Client: The target is a DUF6514 family protein from Oscillospiraceae.

Target sequence, possibly a single domain: MRSVYMGDCRLGGGTVRYHLLVEEVEGLGENYGVQLEGFGQMEAISGVTVSQSRALALLEKLRRCAVTPTGLRDVVEDWLLS

Starting nanobody, numbered sequentially along the chain: QVQLQESGGGSVQPGGSLTLSCAASGYTSSFIAMGWFRQAPGKENEGVAAITTGRGTTTYADSVKGRFTISRDNAKDTVYLRMNSLKPEDTAIYYCASGGNILLTRANYRYWGQGTQVTVSS

A model of the two together, with the target as the first chain:
Amino acid sequence: MRSVYMGDCRLGGGTVRYHLLVEEVEGLGENYGVQLEGFGQMEAISGVTVSQSRALALLEKLRRCAVTPTGLRDVVEDWLLS
Amino acid sequence: QVQLQESGGGSVQPGGSLTLSCAASGYTSSFIAMGWFRQAPGKENEGVAAITTGRGTTTYADSVKGRFTISRDNAKDTVYLRMNSLKPEDTAIYYCASGGNILLTRANYRYWGQGTQVTVSS
Repeated sequence: MRSVYMGDCRLGGGTVRYHLLVEEVEGLGENYGVQLEGFGQMEAISGVTVSQSRALALLEKLRRCAVTPTGLRDVVEDWLLS
Repeated sequence: QVQLQESGGGSVQPGGSLTLSCAASGYTSSFIAMGWFRQAPGKENEGVAAITTGRGTTTYADSVKGRFTISRDNAKDTVYLRMNSLKPEDTAIYYCASGGNILLTRANYRYWGQGTQVTVSS
């Protein structure tokens, strides 16, 4: 699994950094996840989608909406169900 | 970093019932879904059912709809698979898994338990 930096969001008192997680899945190609770090926390969810374009769109939404590590799981779940 | 422990497997007669349990521990904020997959001899691993940890949204394989029910405890770290009206074709090793999507696709599940045997025979 590898991590690709995609951008950041500056918040009062700190910065949140946004990464794409890339994992090779035998027989299926690549699977994509998301990783956020900031405020002394790192949260990552792997296996979110096999679509690179959807994963990048999710990461841009997370960054644009200033999602922090503690909010990551809830936002991703809502995104998957929308 | 996520540990999954299954329990509740065993042998039953056709038409019988079993309930499987899976307890998650460790880095439980790293997944948004827990579910069950099964592997029968000579068959591909197939998804059975899954539930999201936040909203409790469920999905089921067509082969088990109406017979199996996935649920979770109040802490949302333990999931249950209630299996009713069991058939010989339900015989398999059942694996608990956790991952980043509600889809019943093996690729979306990074963490796996050791498996528990379910045998349905007369």

Consultant: All structures and binding outcomes here are computed predictions, not measurements.

Client: What does A33S+N108L do? The binder's A33, in CDR1, has no steady target contact, and N108, in CDR3, rests on target G47.

Consultant: Predicted binding is stronger, and this variant becomes the template. L108 keeps G47 and adds T49 and V50 in the same target loop, while S33 makes no lasting contact. Leucine probably suits this partly nonpolar patch, though the two substitutions are not separated.

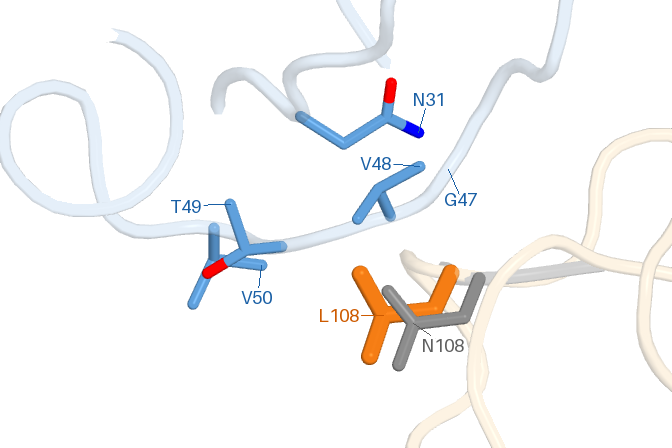
N108L beside the target's G47, T49 and V50, with the old side chain gray, the new one orange and target residues blue. The close-ups each come from a single predicted structure, whose polar contacts are dashed; the text counts only contacts that most of the models share.

Client: And G54D+G56L, in CDR2? The backbone of G54 hydrogen-bonds to the target's helical E77, which G56 only grazes.

Consultant: The pair is predicted to be very harmful, and no reliable binding pose emerges. Aspartate may be repelled by the target's E77 and D78, or the loop may need its flexible glycines.

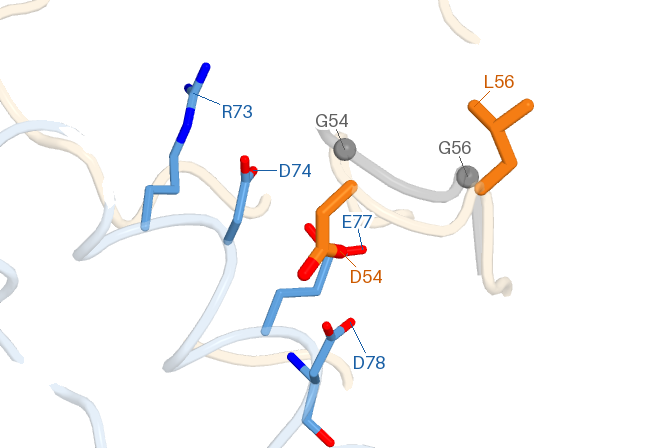
G54D+G56L overlaid on the template's pose, near the target's R73, D74, E77 and D78.

Client: How about Y27K+A107M? In CDR1, Y27 hydrogen-bonds to target E43 and the A44 backbone. In CDR3, A107 touches target L28 and bonds through its backbone to N31.

Consultant: Predicted binding is improved, so both substitutions enter the template. K27 forms a salt bridge with E43. M107 retains alanine's contacts and also reaches the target's V25, G29 and V50. Charge pairing and fuller coverage of a hydrophobic surface could each contribute.

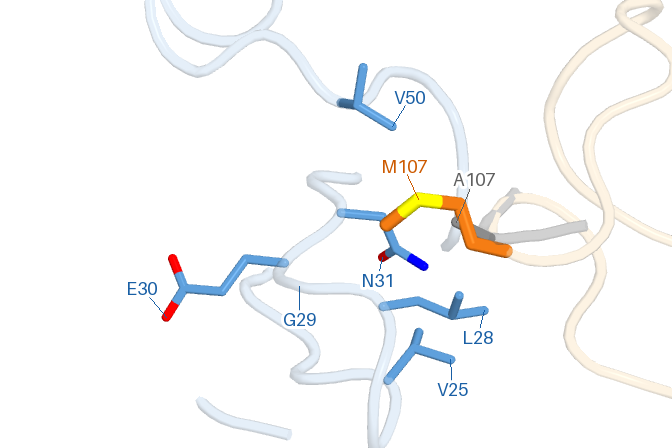
A107M among the target's V25, L28, G29 and V50.

Client: What about F31I+M107E? The binder's F31, in CDR1, only brushes target R73, while M107 covers that hydrophobic surface.

Consultant: Predicted binding is weaker. I31 remains marginal, E107 loses target G29, and the binder's I32 slips off target L80. Placing a carboxylate against valines and leucine is a likely cost, since they cannot replace the water it gives up.

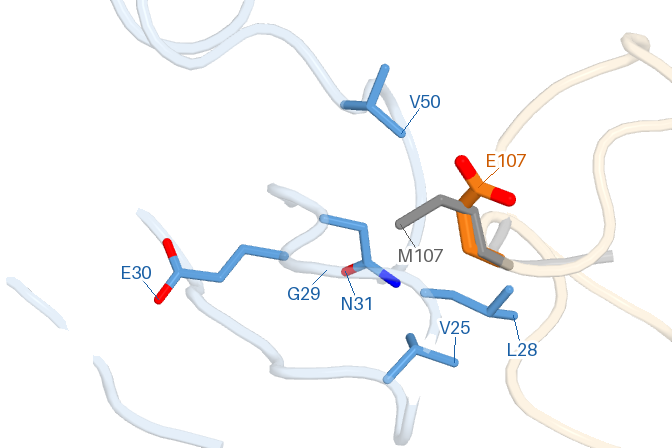
M107E against the target's V25, L28 and V50.

Client: Next is T52R+R110K. T52, in CDR2, packs and hydrogen-bonds with target E77. R110, in CDR3, touches target M1 and forms a salt bridge with E23.

Consultant: Predicted binding is sharply reduced. R52 reaches L80 and L81 but bonds to E77's backbone instead, and the binder's G54 and T57 lose their contacts. K110 touches E23 and S46 without the salt bridge. Arginine may crowd CDR2, and lysine may fall short of the reach that E23 requires.

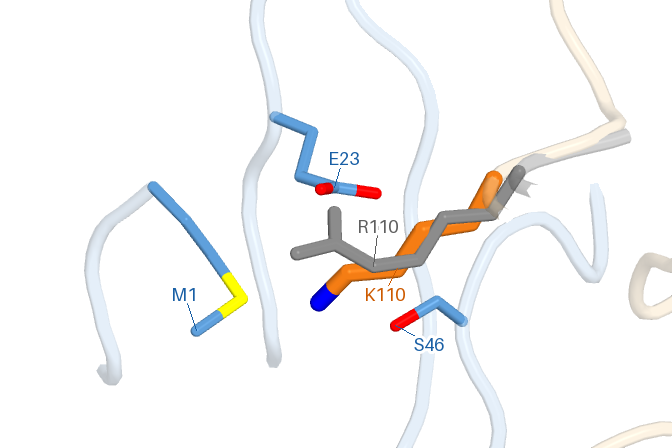
R110K with the target's M1, E23 and S46.

Client: What happens with L103R+M107I, both in CDR3? L103 has no persistent target contact, and M107 lies on the target's V25, L28, G29 and V50.

Consultant: This is predicted to be helpful and gives the new template. I107 keeps methionine's contacts and adds target E30, although the binder's L108 lets go of V50. R103 also makes no steady contact. The stiffer, branched isoleucine may fit better, but an indirect effect of R103 remains possible.

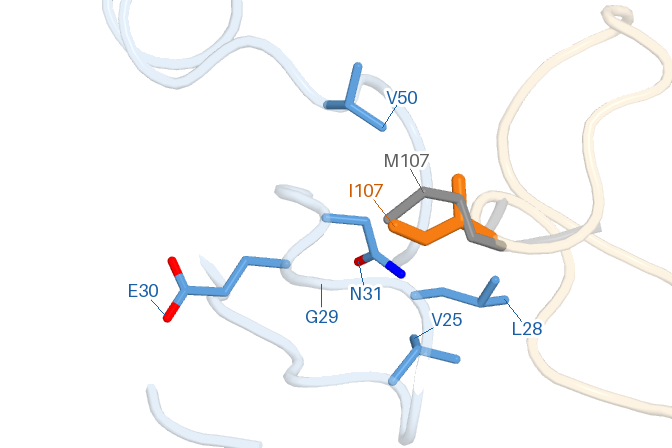
M107I beside the target's V25, L28, G29, E30 and V50.

Client: And I107G+L108N? I107 holds that patch, and L108 sits on the target's G47 and T49.

Consultant: Predicted binding is much weaker. G107 retains only the backbone bond to target N31. N108 touches G47 and gains a hydrogen bond to N31, but loses T49. One new polar bond apparently cannot make up for so much lost hydrophobic packing.

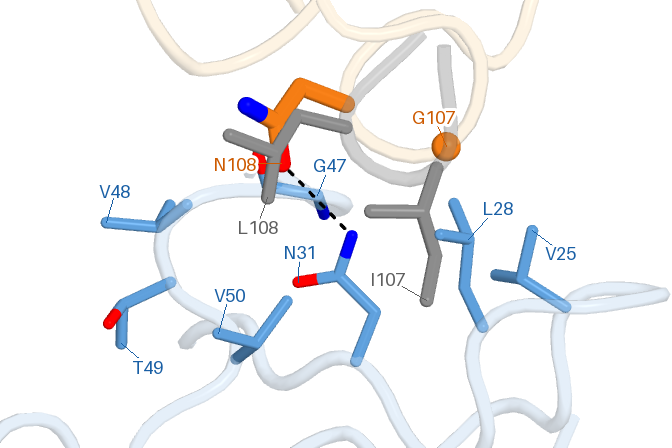
I107G+L108N facing the target's V25, L28, N31, G47, T49 and V50.

Client: How does T52H+T57Y fare? T52 hydrogen-bonds to target E77, and T57, also in CDR2, leans on L81.

Consultant: Predicted binding is reduced. H52 lies against E77 and L81 without the hydrogen bond, and Y57 finds no partner beyond L81. The binder's N101 also leaves target L80. As with arginine, losing threonine's compact fit to E77 may be responsible.

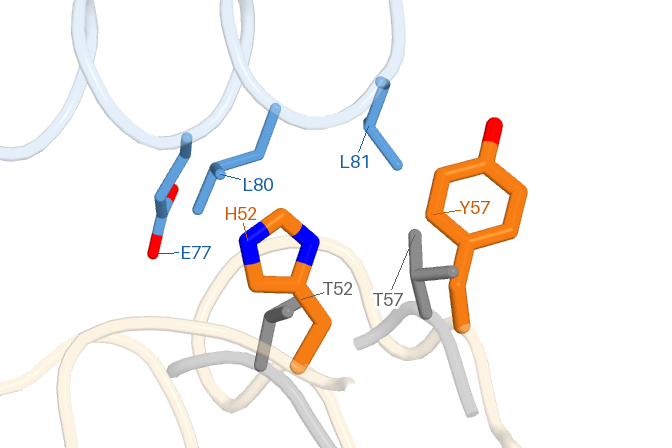
T52H+T57Y near the target's E77, L80 and L81.

Client: What of S29W+L108W? The binder's S29, in CDR1, hydrogen-bonds to target E43, and L108 contacts G47 and T49.

Consultant: Together they are predicted to be very harmful. W29 still bonds to E43, and W108 spreads across G47 through V50. However, the binder loses K27's salt bridge, G100's backbone bond to target G47 and N101's packing against L80. The large rings seem to gain local contact by displacing their neighbors.

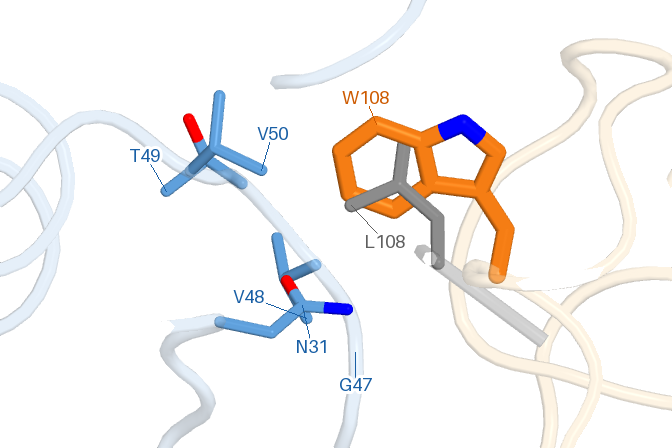
L108W along the target's G47, V48, T49 and V50.

Client: And S29N+T57D? Those residues currently meet the target's E43 and L81, respectively.

Consultant: The pair is predicted to be harmless but brings no gain, so the template stays. N29 preserves the hydrogen bond to E43, and D57 still touches L81. Both positions appear to accept another modest polar side chain.

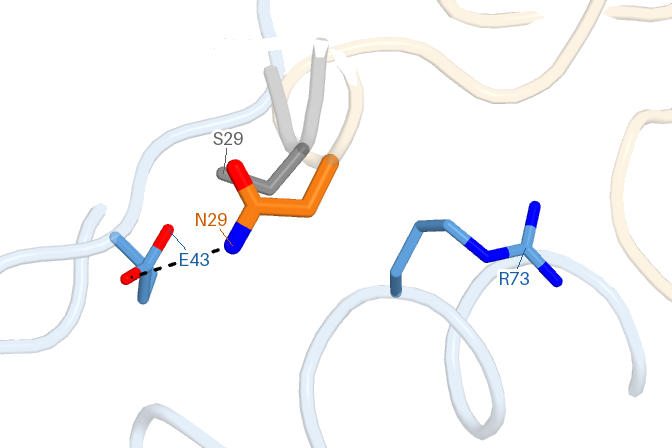
S29N with the target's E43 and R73.

Client: What about K27Y+L108K? K27 pairs with target E43 and bonds to the M42 backbone, while L108 rests on G47 and T49.

Consultant: Predicted binding is far weaker, with no dependable pose. Tyrosine at 27 is compatible with a bound pose in the starting design, so suspicion falls more on lysine, which brings a charge to an uncharged stretch of the target.

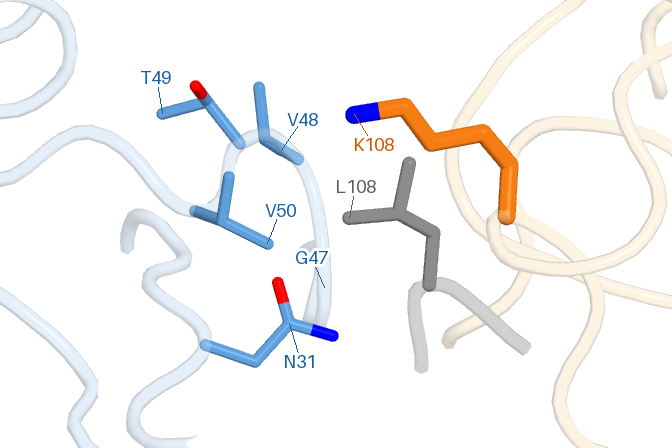
L108K near the target's G47, T49 and V50.

Client: Now T57F+G100D. T57 touches target L81, and G100, in CDR3, makes backbone-to-backbone hydrogen bonds with the target's S46 and G47.

Consultant: Predicted binding is greatly reduced. F57 stays on L81, but D100 loses both backbone bonds and touches I45 instead. The binder's K27 and S29 also lose their bonds to target E43. A side chain at 100 plausibly prevents the two backbones from meeting as they do with glycine.

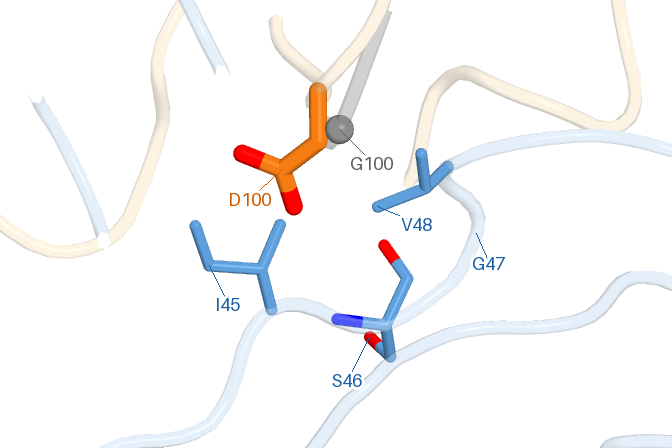
G100D beside the target's I45, S46 and G47.

Client: What does T52D+R106K do? T52 bonds to target E77, and R106, in CDR3, lies against target L28.

Consultant: This variant is predicted to be harmful. K106 keeps the L28 contact, whereas D52 loses the hydrogen bond and puts a negative charge close to E77. Repulsion probably compounds the missing bond, though lysine's share is unknown.

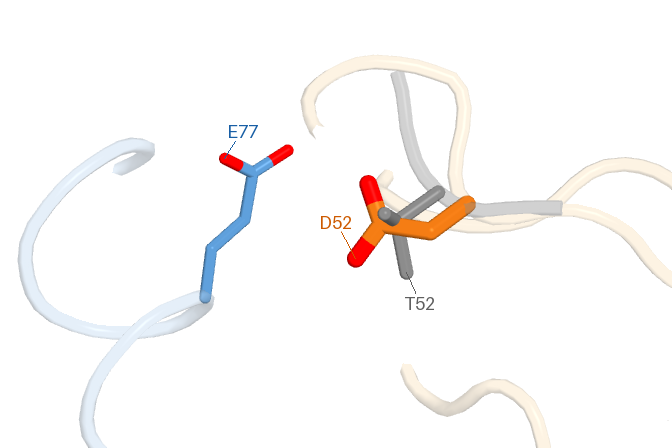
T52D next to the target's E77.

Client: And K27Y+I32L? K27 bridges to target E43. I32, in CDR1, nestles among the target's I45, R73, V76, E77 and L80.

Consultant: Predicted binding is weaker. L32 touches the same residues, while Y27 trades the salt bridge for hydrogen bonds to E43 and the A44 backbone. The lost charge pair is the more visible explanation, although leucine's different shape could matter too.

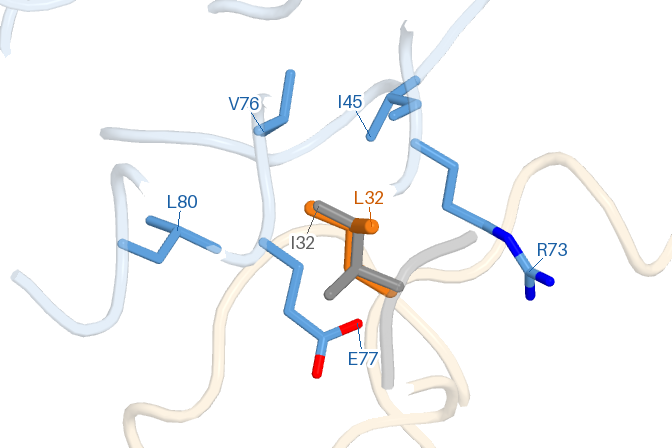
I32L among the target's I45, R73, V76, E77 and L80.

Client: How about I32V+R55K? I32 occupies that site, and R55, in CDR2, packs and backbone-bonds with target E77 while forming a salt bridge with D78.

Consultant: Predicted binding is essentially unchanged, and the template is kept. V32 holds I45, R73 and V76 but no longer reaches E77 or L80. K55 reproduces arginine's contacts. A smaller branched residue seems adequate at 32, as does either positive side chain at 55.

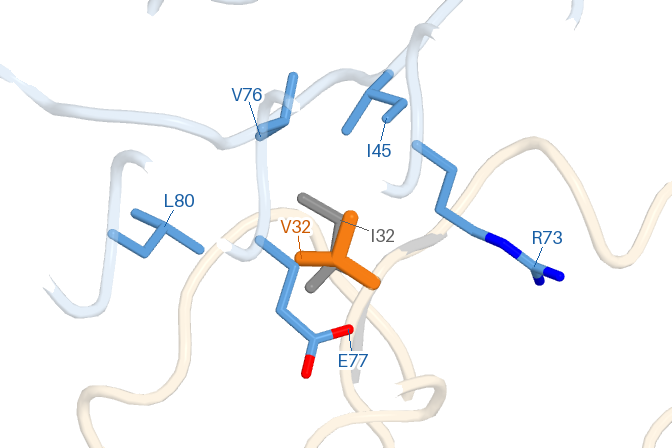
I32V with the target's I45, R73, V76, E77 and L80.

Client: And I32W+G56L? I32 sits between target I45 and the helix, while G56 skims E77.

Consultant: Predicted binding is drastically reduced, leaving no trustworthy pose. Tryptophan may overfill the site. Yet G56L also appears in the earlier CDR2 variant that loses its pose, so it could be sufficient alone.

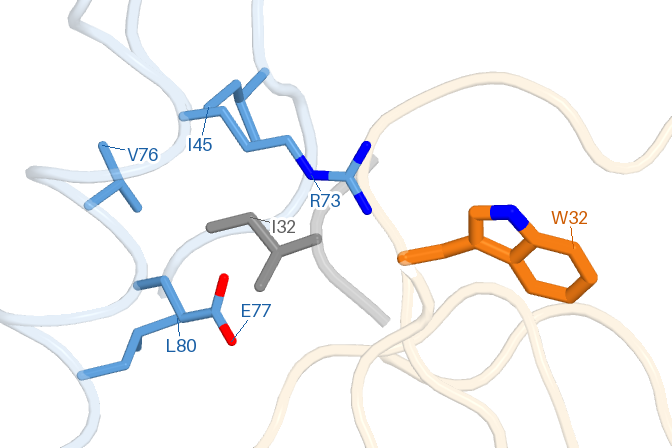
I32W near the target's I45, R73, V76, E77 and L80.

Client: What about G100A+R106Q? G100 pairs with the backbone of target S46 and G47, and R106 touches L28.

Consultant: The combination is predicted to be severely harmful. Q106 still touches L28, but A100 loses both backbone bonds and contacts V48 instead. This echoes G100D and suggests that even a methyl group is too much, although R106Q may contribute.

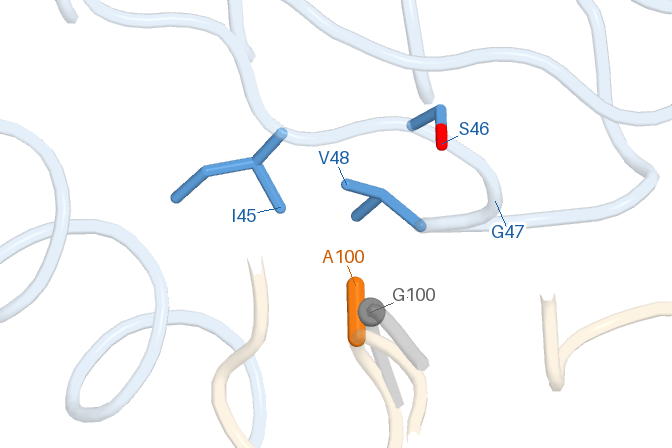
G100A beside the target's S46, G47 and V48.

Client: And S30D+L108E? The binder's S30, in CDR1, lightly touches the target's A44, I45 and S46, and L108 packs against G47 and T49.

Consultant: Predicted binding is much weaker, and the model cannot place the binder with confidence. With L108K, this hints that 108 tolerates neither charge, but the aspartate at 30 could also be responsible.

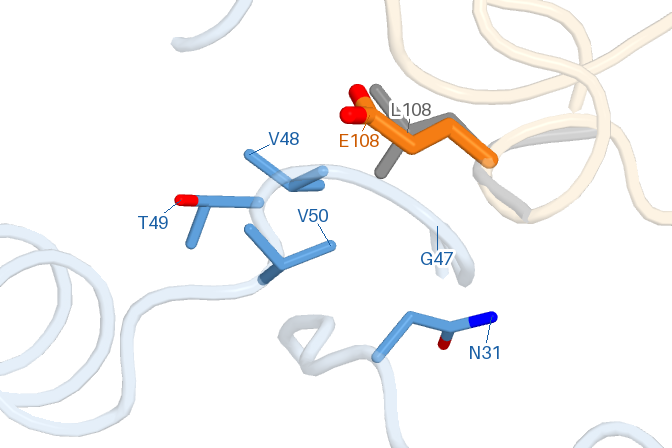
L108E in the variant overlaid on the template's pose, near the target's G47, T49 and V50.

Client: Which design is best overall?

Consultant: The template carrying Y27K+A33S+L103R+A107I+N108L. Its predicted binding is far stronger than the starting design's, and its interface is modelled with confidence.

Final sequence: QVQLQESGGGSVQPGGSLTLSCAASGKTSSFISMGWFRQAPGKENEGVAAITTGRGTTTYADSVKGRFTISRDNAKDTVYLRMNSLKPEDTAIYYCASGGNIRLTRILYRYWGQGTQVTVSS

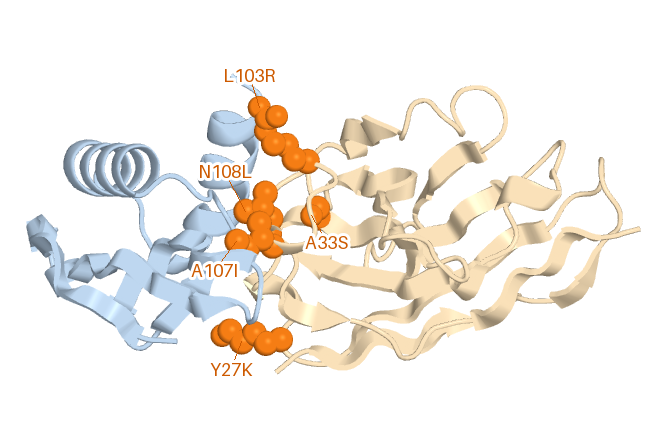
The final complex, with the target pale blue, the binder pale orange and side chains that differ from the start as orange spheres.

Client: What does this target want from a binder?

Consultant: Since the substitutions come in pairs, individual preferences are inferences. In CDR3, the predictions favor isoleucine or methionine at 107 against the target's V25, L28 and V50, and leucine at 108 on its G47 and T49. They favor glycine at 100 for backbone pairing with target S46 and G47, and arginine at 110 for target E23.

In CDR1, they favor lysine at 27 and a small hydrogen-bonding residue at 29, both facing target E43, with isoleucine or valine at 32 against the helix. In CDR2, they favor threonine at 52 for target E77, glycines at 54 and 56, and a positive charge at 55 for target D78.

They argue against charge at 107 or 108, acidic residues near target E77, any side chain at 100, and bulky replacements that add contacts while breaking neighboring bonds.